# Interface changes in a nanobody designed against a plant dynein light chain

The starting design is a 120-residue nanobody, modelled against the helices and neighboring loops of a dynein light chain from flowering plants (Mesangiospermae).

Target sequence: MLEGKAVVGETDMLEAMQRHALRLAGEALDLFDVTQSTDVAHFIKKEFDRSYGGGWQCIVGTDFGSFVTHQCGCFIYFGIGSLAILLFRGNTKS

Starting nanobody: DVQLVESGGGLVQPGGSLRLSCAASGDIFSTALFGWYRQAPGKQRELVATIFRDGGTDYADSVKGRFTISRDNAKNTVYLQMNSLRPEDTAVYYCNAVTIDDDGRPVEYWGQGTLVTVSS

Predicted structure:
Amino acid sequence: MLEGKAVVGETDMLEAMQRHALRLAGEALDLFDVTQSTDVAHFIKKEFDRSYGGGWQCIVGTDFGSFVTHQCGCFIYFGIGSLAILLFRGNTKS
Amino acid sequence: DVQLVESGGGLVQPGGSLRLSCAASGDIFSTALFGWYRQAPGKQRELVATIFRDGGTDYADSVKGRFTISRDNAKNTVYLQMNSLRPEDTAVYYCNAVTIDDDGRPVEYWGQGTLVTVSS
């Protein structure tokens, strides 16, 4: 499993949700080349929308800065292989 | 209100097997993510196995190939089949469910735990 090659950076997700994100990233890399970052992001976002409700955003790249507003428990930044992945859901309520 | 009730723990010899059950009450079974955690004396609670809503599973490296998480939607029950048990598997095992509340936030529920002792 590619989880042994993944490094969680910053997150407020529950541990089981973190494992879910890492598993999906590994599955995406079984399906797509690392240069297909939009396809990787779409794969991860789509499953999180299905599993946890709509509105998830996913950014995949090799090096990027970010600062986002997110719902409590709905943010993870992690690396897998050469990719950095940001996955979050925006805060639609105060 | 959501309740999770574990059963199936007990004393078993090394190399033995046990099957843990987690009965979920409330209307969250079809939408929740379920997991099993364990906590050995003097150690932090660790995630052992997860079953996702799509049926996919994930395991800690220490139990991979020996433990199997599964679900029976008709009985609203999640199982942990534990084979080839070792003394280091001795712990209180907790069922965990993650749902989404009305505000879209993840919410976590815990059972009270069931003790598994692996000892000769």

All structures and binding outcomes are computational estimates, and none has been measured. Numbering is sequential along each chain and follows no antibody scheme.

In CDR3, Val98, Ile100, Pro106 and Glu108 cover a largely nonpolar target patch formed by Leu14, Met17 and Tyr52, while the backbones of Asp103 and Gly104 hydrogen-bond to target Gln71 and Arg89. Leu33 of CDR1 and framework Leu47 rest on target Ala16. CDR2 faces a basic surface, where its Asp54 and Asp58 form salt bridges with target Arg23 and Arg19.

## Trial 1: L33R and D103S

With L33R and D103S, predicted affinity decreases relative to the starting design. Originally, Leu33 touches target Ala16 and the Asp103 backbone bonds to target Gln71. The variant cannot be placed reliably, so its contacts are unknown. A charged arginine may suit the nonpolar site poorly, but either change could be responsible.

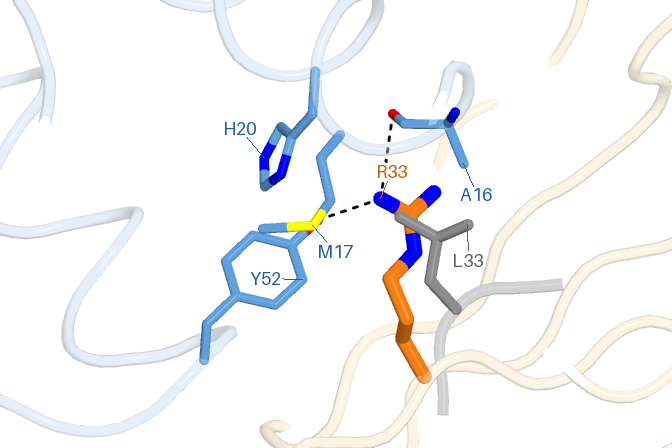
L33R beside target Ala16, Met17, His20 and Tyr52, with the old side chain gray, the new one orange and target residues blue. The close-ups each come from a single predicted structure, whose polar contacts are dashed; some don't hold up in repeat predictions, and the text doesn't count them.

## Trial 2: F52I and R105Y

Combining F52I with R105Y gives a variant predicted to bind far more weakly than the starting design. Beforehand, Phe52 lies against target His20 and Arg23, and Arg105 only grazes target Cys72 and Arg89. No dependable binding geometry emerges afterwards, so contacts do not explain the loss.

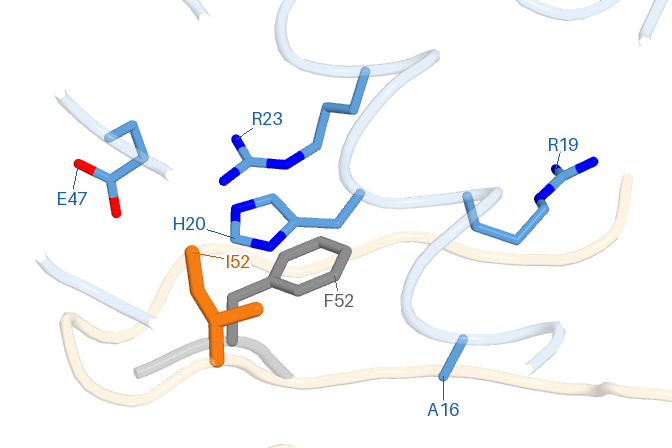
F52I overlaid on the earlier design's pose, near target Arg19, His20 and Arg23.

## Trial 3: D103Y and P106T

The pair D103Y and P106T underperforms the starting design in silico by a wide margin. Asp103 supplies a backbone bond to target Gln71, and Pro106 nestles among target Met17, Gly73 and Cys74. The variant's placement is uncertain. Losing proline could cost both packing and loop rigidity, though the bulky tyrosine may also contribute.

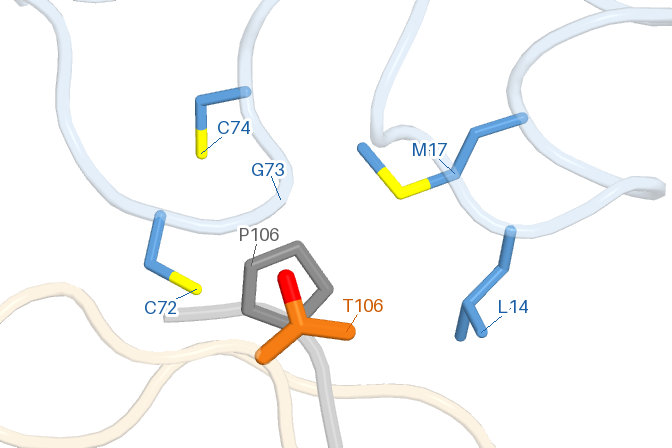
P106T with target Leu14, Met17, Cys72, Gly73 and Cys74.

## Trial 4: V98R and I100W

Predicted affinity decreases sharply when V98R and I100W are made together. In the starting design, Val98 contacts target Leu14 and Met17, and Ile100 contacts target Tyr52. This patch plausibly has little tolerance for a buried charge or a large ring, but there is no trustworthy model of the variant to confirm it.

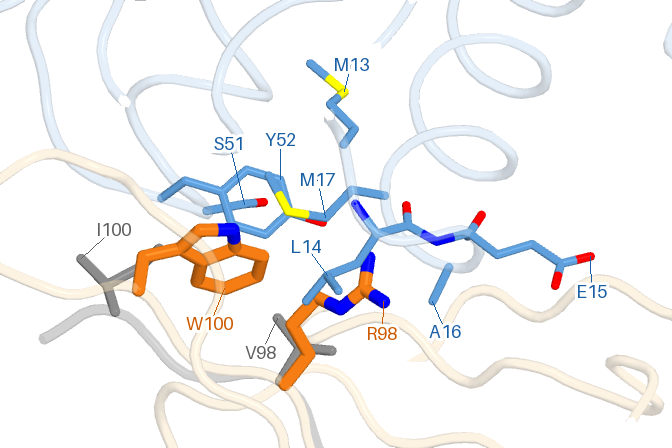
V98R and I100W overlaid on the earlier design's pose, near target Leu14, Met17 and Tyr52.

## Trial 5: F52S

F52S alone leaves predicted affinity essentially unchanged, and the starting design remains the current lead. Serine gives up the ring's packing against target His20 and Arg23 and forms no lasting contact of its own. That packing therefore appears dispensable, although this does not show that the branched isoleucine of trial 2 is harmless.

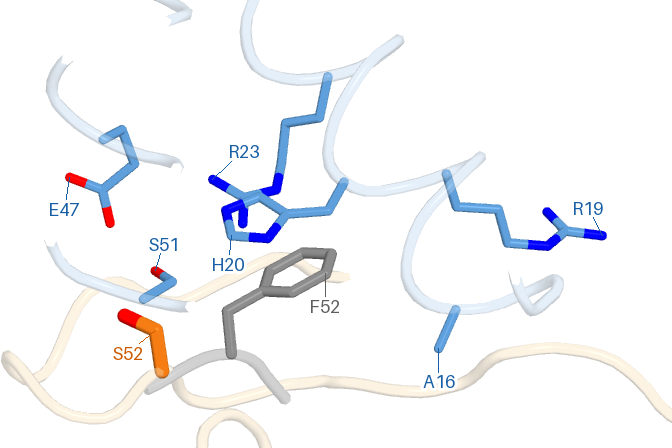
F52S near target Arg19, His20, Arg23 and Glu47.

## Trial 6: V98F

The single change V98F is predicted to make the nanobody bind much more weakly. Valine fits against target Leu14 and Met17, whereas the phenylalanine variant finds no convincing placement. Both side chains are hydrophobic, so size or shape is the likely problem. Limited room here would also fit the result with arginine in trial 4.

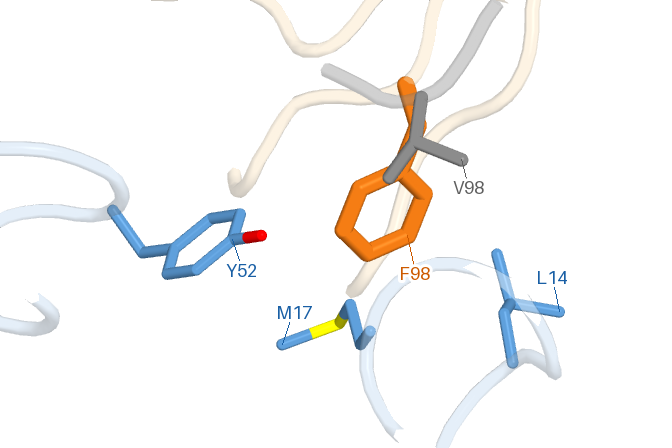
V98F with target Leu14, Met17 and Tyr52.

## Trial 7: A32V

A32V outperforms the starting design in silico and becomes the current lead. Ala32 in CDR1 has no consistent target contact, but valine reaches target Tyr52. Its two extra methyl groups probably help by extending nonpolar packing against the ring. Elsewhere, Arg105 gains contact with target Cys72, while Phe52, Arg53 and Val98 lose interactions with target Arg23, Arg50 and Met17, respectively.

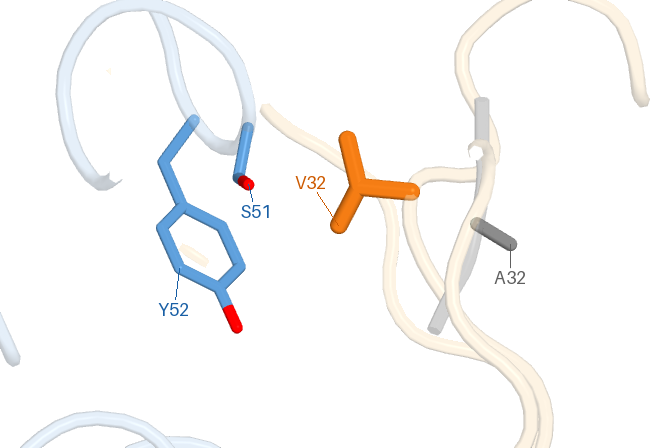
A32V beside target Ser51 and Tyr52.

## Trial 8: T31I and F34Y

Adding T31I and F34Y to the current lead increases predicted affinity, and both changes are carried forward. Neither CDR1 position holds a contact with the target before or after, and the only addition is Arg105 packing against target Gln71. An indirect effect on loop shape is possible, but the contacts do not establish a cause or show which change matters.

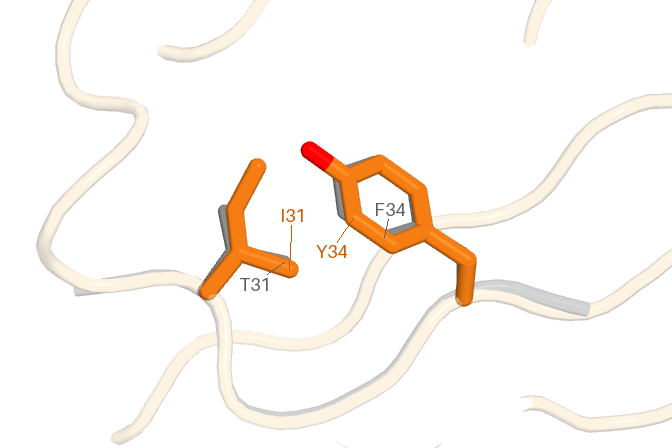
T31I and F34Y, with no target residue close enough to be drawn.

## Trial 9: F29S

The F29S variant performs about as well as the current lead in silico and is not kept. Neither phenylalanine nor serine engages the target consistently from this CDR1 position, which may be why so large a change in chemistry has little effect.

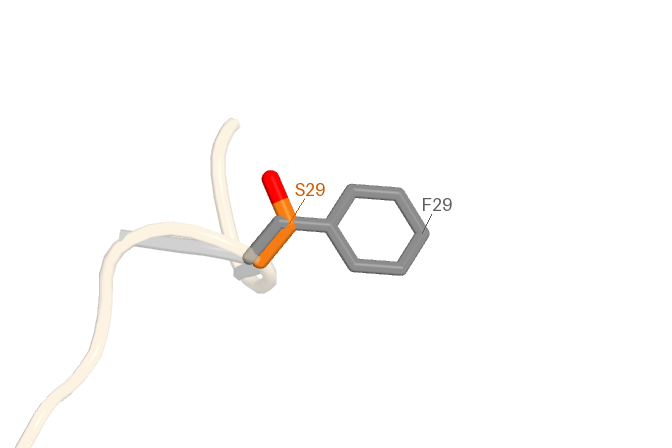
F29S, with no target residue within drawing distance.

## Trial 10: G104Q

With G104Q, the nanobody is predicted to bind more weakly than the current lead. Glutamine keeps the backbone bond to target Arg89, packs against that residue and adds a hydrogen bond to the backbone of target Gly54. These extra contacts do not explain the decline. Glycine may allow a CDR3 turn that becomes strained once a side chain is present.

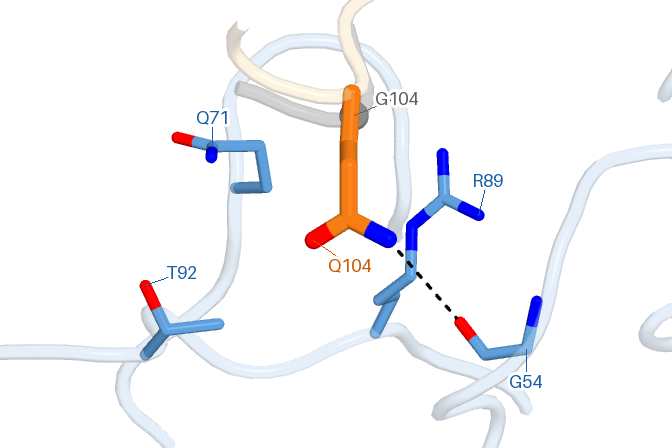
G104Q with target Gly54, Gln71, Arg89 and Thr92.

## Trial 11: T50R and G104F

Together, T50R and G104F greatly decrease predicted affinity. In the current lead, Thr50 just brushes target Ala16 and the Gly104 backbone bonds to target Arg89. The variant has no well-defined pose. Losing glycine may again strain the loop, and the new arginine may be unwelcome near a basic helix, but the effects cannot be separated.

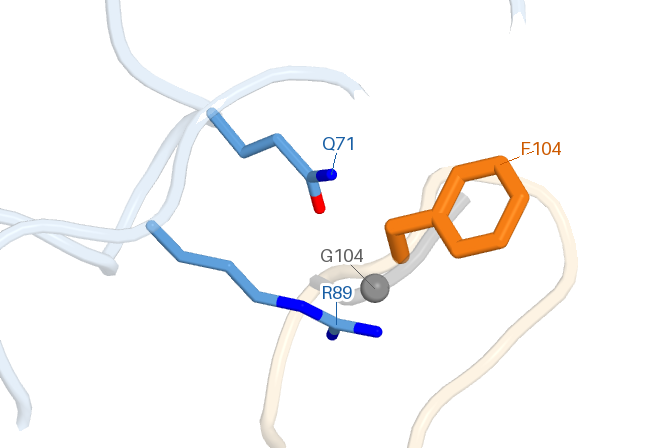
G104F beside target Gln71 and Arg89.

## Trial 12: G56D and V107Y

The variant carrying G56D and V107Y is predicted to bind more tightly and becomes the current lead. Neither original residue maintains a target contact. Asp56 now forms a salt bridge with target Arg23, while Tyr107 only skims target Leu14. Among other shifts, Asp58 gains packing against target Arg23, and Leu47 trades contact with target Glu15 for Arg19. Better charge pairing is the most evident explanation, although G56D is not tested alone.

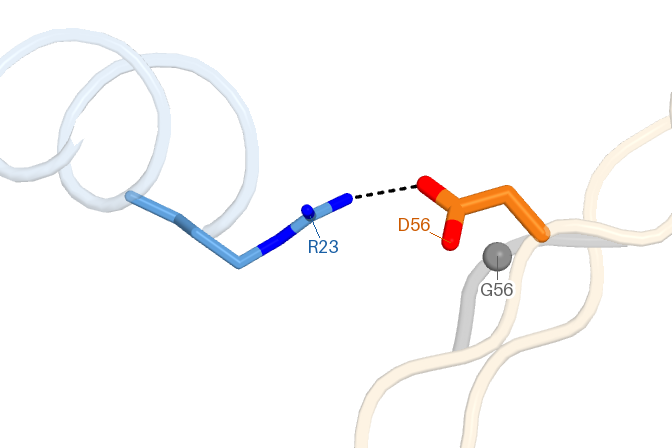
G56D beside target Arg23.

## Trial 13: V32I and D56N

Predicted affinity decreases with V32I and D56N. Neutral Asn56 loses the salt bridge to target Arg23 and makes only a glancing contact with target Arg50. Ile32 still meets target Tyr52, but the nanobody's Ile100 no longer does. Either the missing charge or crowding at the tyrosine could account for the result.

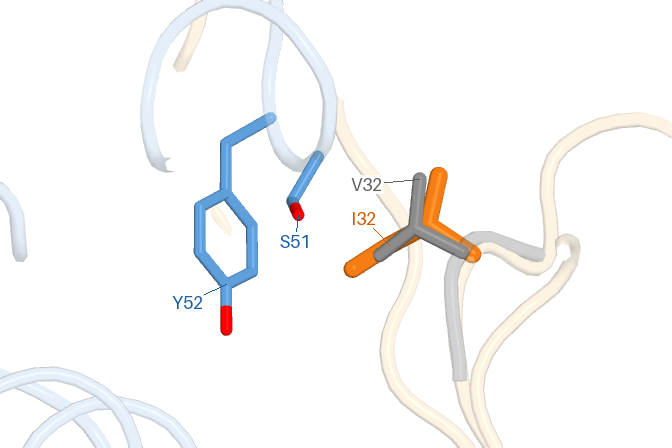
V32I next to target Ser51 and Tyr52.

## Trial 14: V32M and R105W

The combination of V32M and R105W substantially underperforms the current lead in silico. Met32 retains contact with target Tyr52, and Ile100 again loses it, suggesting that larger residues at nanobody position 32 compete for the same ring. Trp105 touches target Cys72 but lacks the arginine's contact with target Gln71. Each change's share of the loss is unknown.

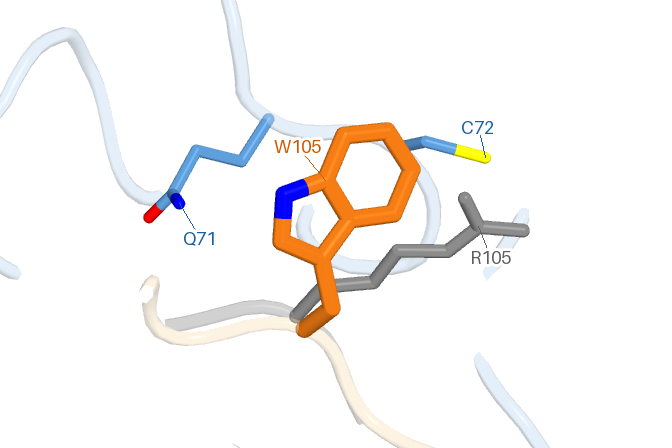
R105W with target Gln71 and Cys72.

## Trial 15: L33F

On its own, L33F lowers predicted affinity. Phenylalanine keeps leucine's contacts with target Ala16 and Tyr52 and also reaches target Met17. However, the nanobody's Asp58 loses its salt bridges with target Arg19 and Arg23. The larger ring may shift the nanobody enough to trade useful charge pairs for local packing.

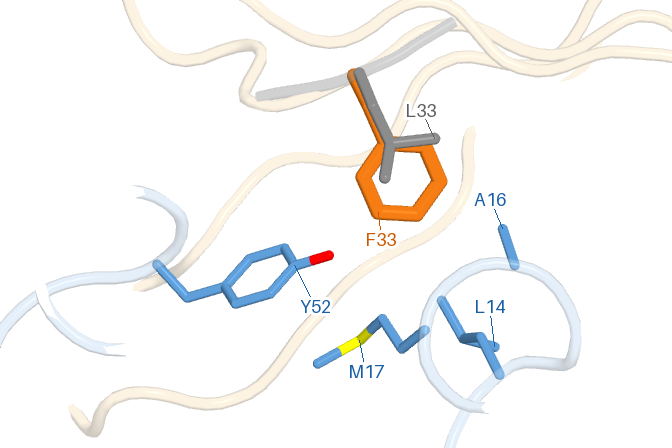
L33F among target Leu14, Ala16, Met17 and Tyr52.

## Trial 16: V32D and F52H

With V32D and F52H, binding is predicted to be far weaker. In the current lead, Val32 rests on target Tyr52 and Phe52 on target His20, while the variant cannot be positioned with confidence. Since nanobody position 52 tolerates serine in an earlier background, a charge at the nonpolar Val32 site is the likelier cause, though histidine is not ruled out.

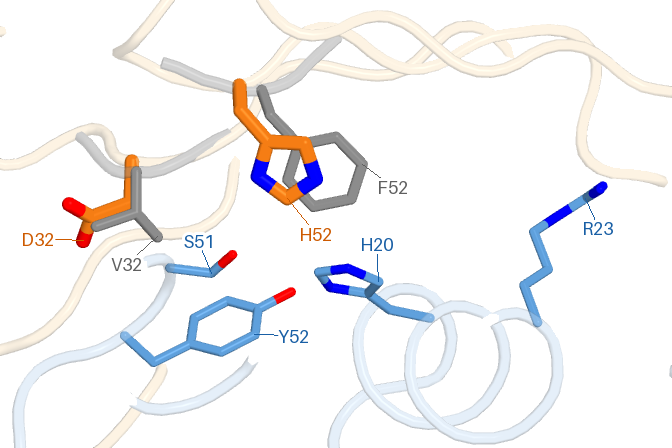
V32D and F52H with target His20, Arg23, Ser51 and Tyr52.

## The final design

The best design overall comes from trial 12 and carries T31I, A32V, F34Y, G56D and V107Y. It is predicted to bind far more tightly than the starting design, and its interface is modelled with confidence.

Final sequence: DVQLVESGGGLVQPGGSLRLSCAASGDIFSIVLYGWYRQAPGKQRELVATIFRDGDTDYADSVKGRFTISRDNAKNTVYLQMNSLRPEDTAVYYCNAVTIDDDGRPYEYWGQGTLVTVSS

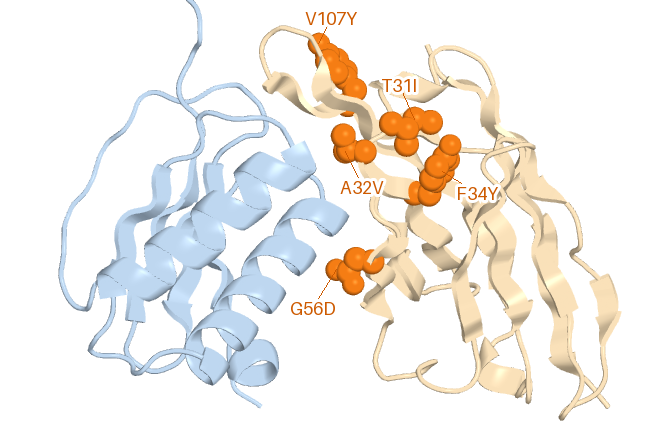
The whole final complex, with the target pale blue, the nanobody pale orange and side chains that differ from the start as orange spheres.

## What the predictions favor

Over target Leu14, Ala16, Met17 and Tyr52, the predictions favor compact nonpolar side chains, supplied by the nanobody's Val32, Leu33, Val98, Ile100 and Pro106. Fit appears to matter more than bulk: valine outperforms alanine at position 32, yet phenylalanine at 33 or 98 decreases predicted affinity.

Opposite the target's arginines, they favor an acidic CDR2. In the final model, Asp54 pairs with target Arg50, Asp56 with target Arg23, and Asp58 with target Arg19 and Arg23. At the target's loops, they favor an intact CDR3 segment from Asp103 to Pro106, with glycine at 104 and backbone bonds to target Gln71 and Arg89. The rings of nanobody Phe29 and Phe52 appear optional.

The changes to avoid are those that enlarge the closely fitted nonpolar residues or replace Gly104, even when they add contacts. On the weaker evidence of paired changes, the predictions also disfavor charges at nanobody positions 32, 33 and 98, aromatic replacements for Arg105, and removal of the negative charge at 56.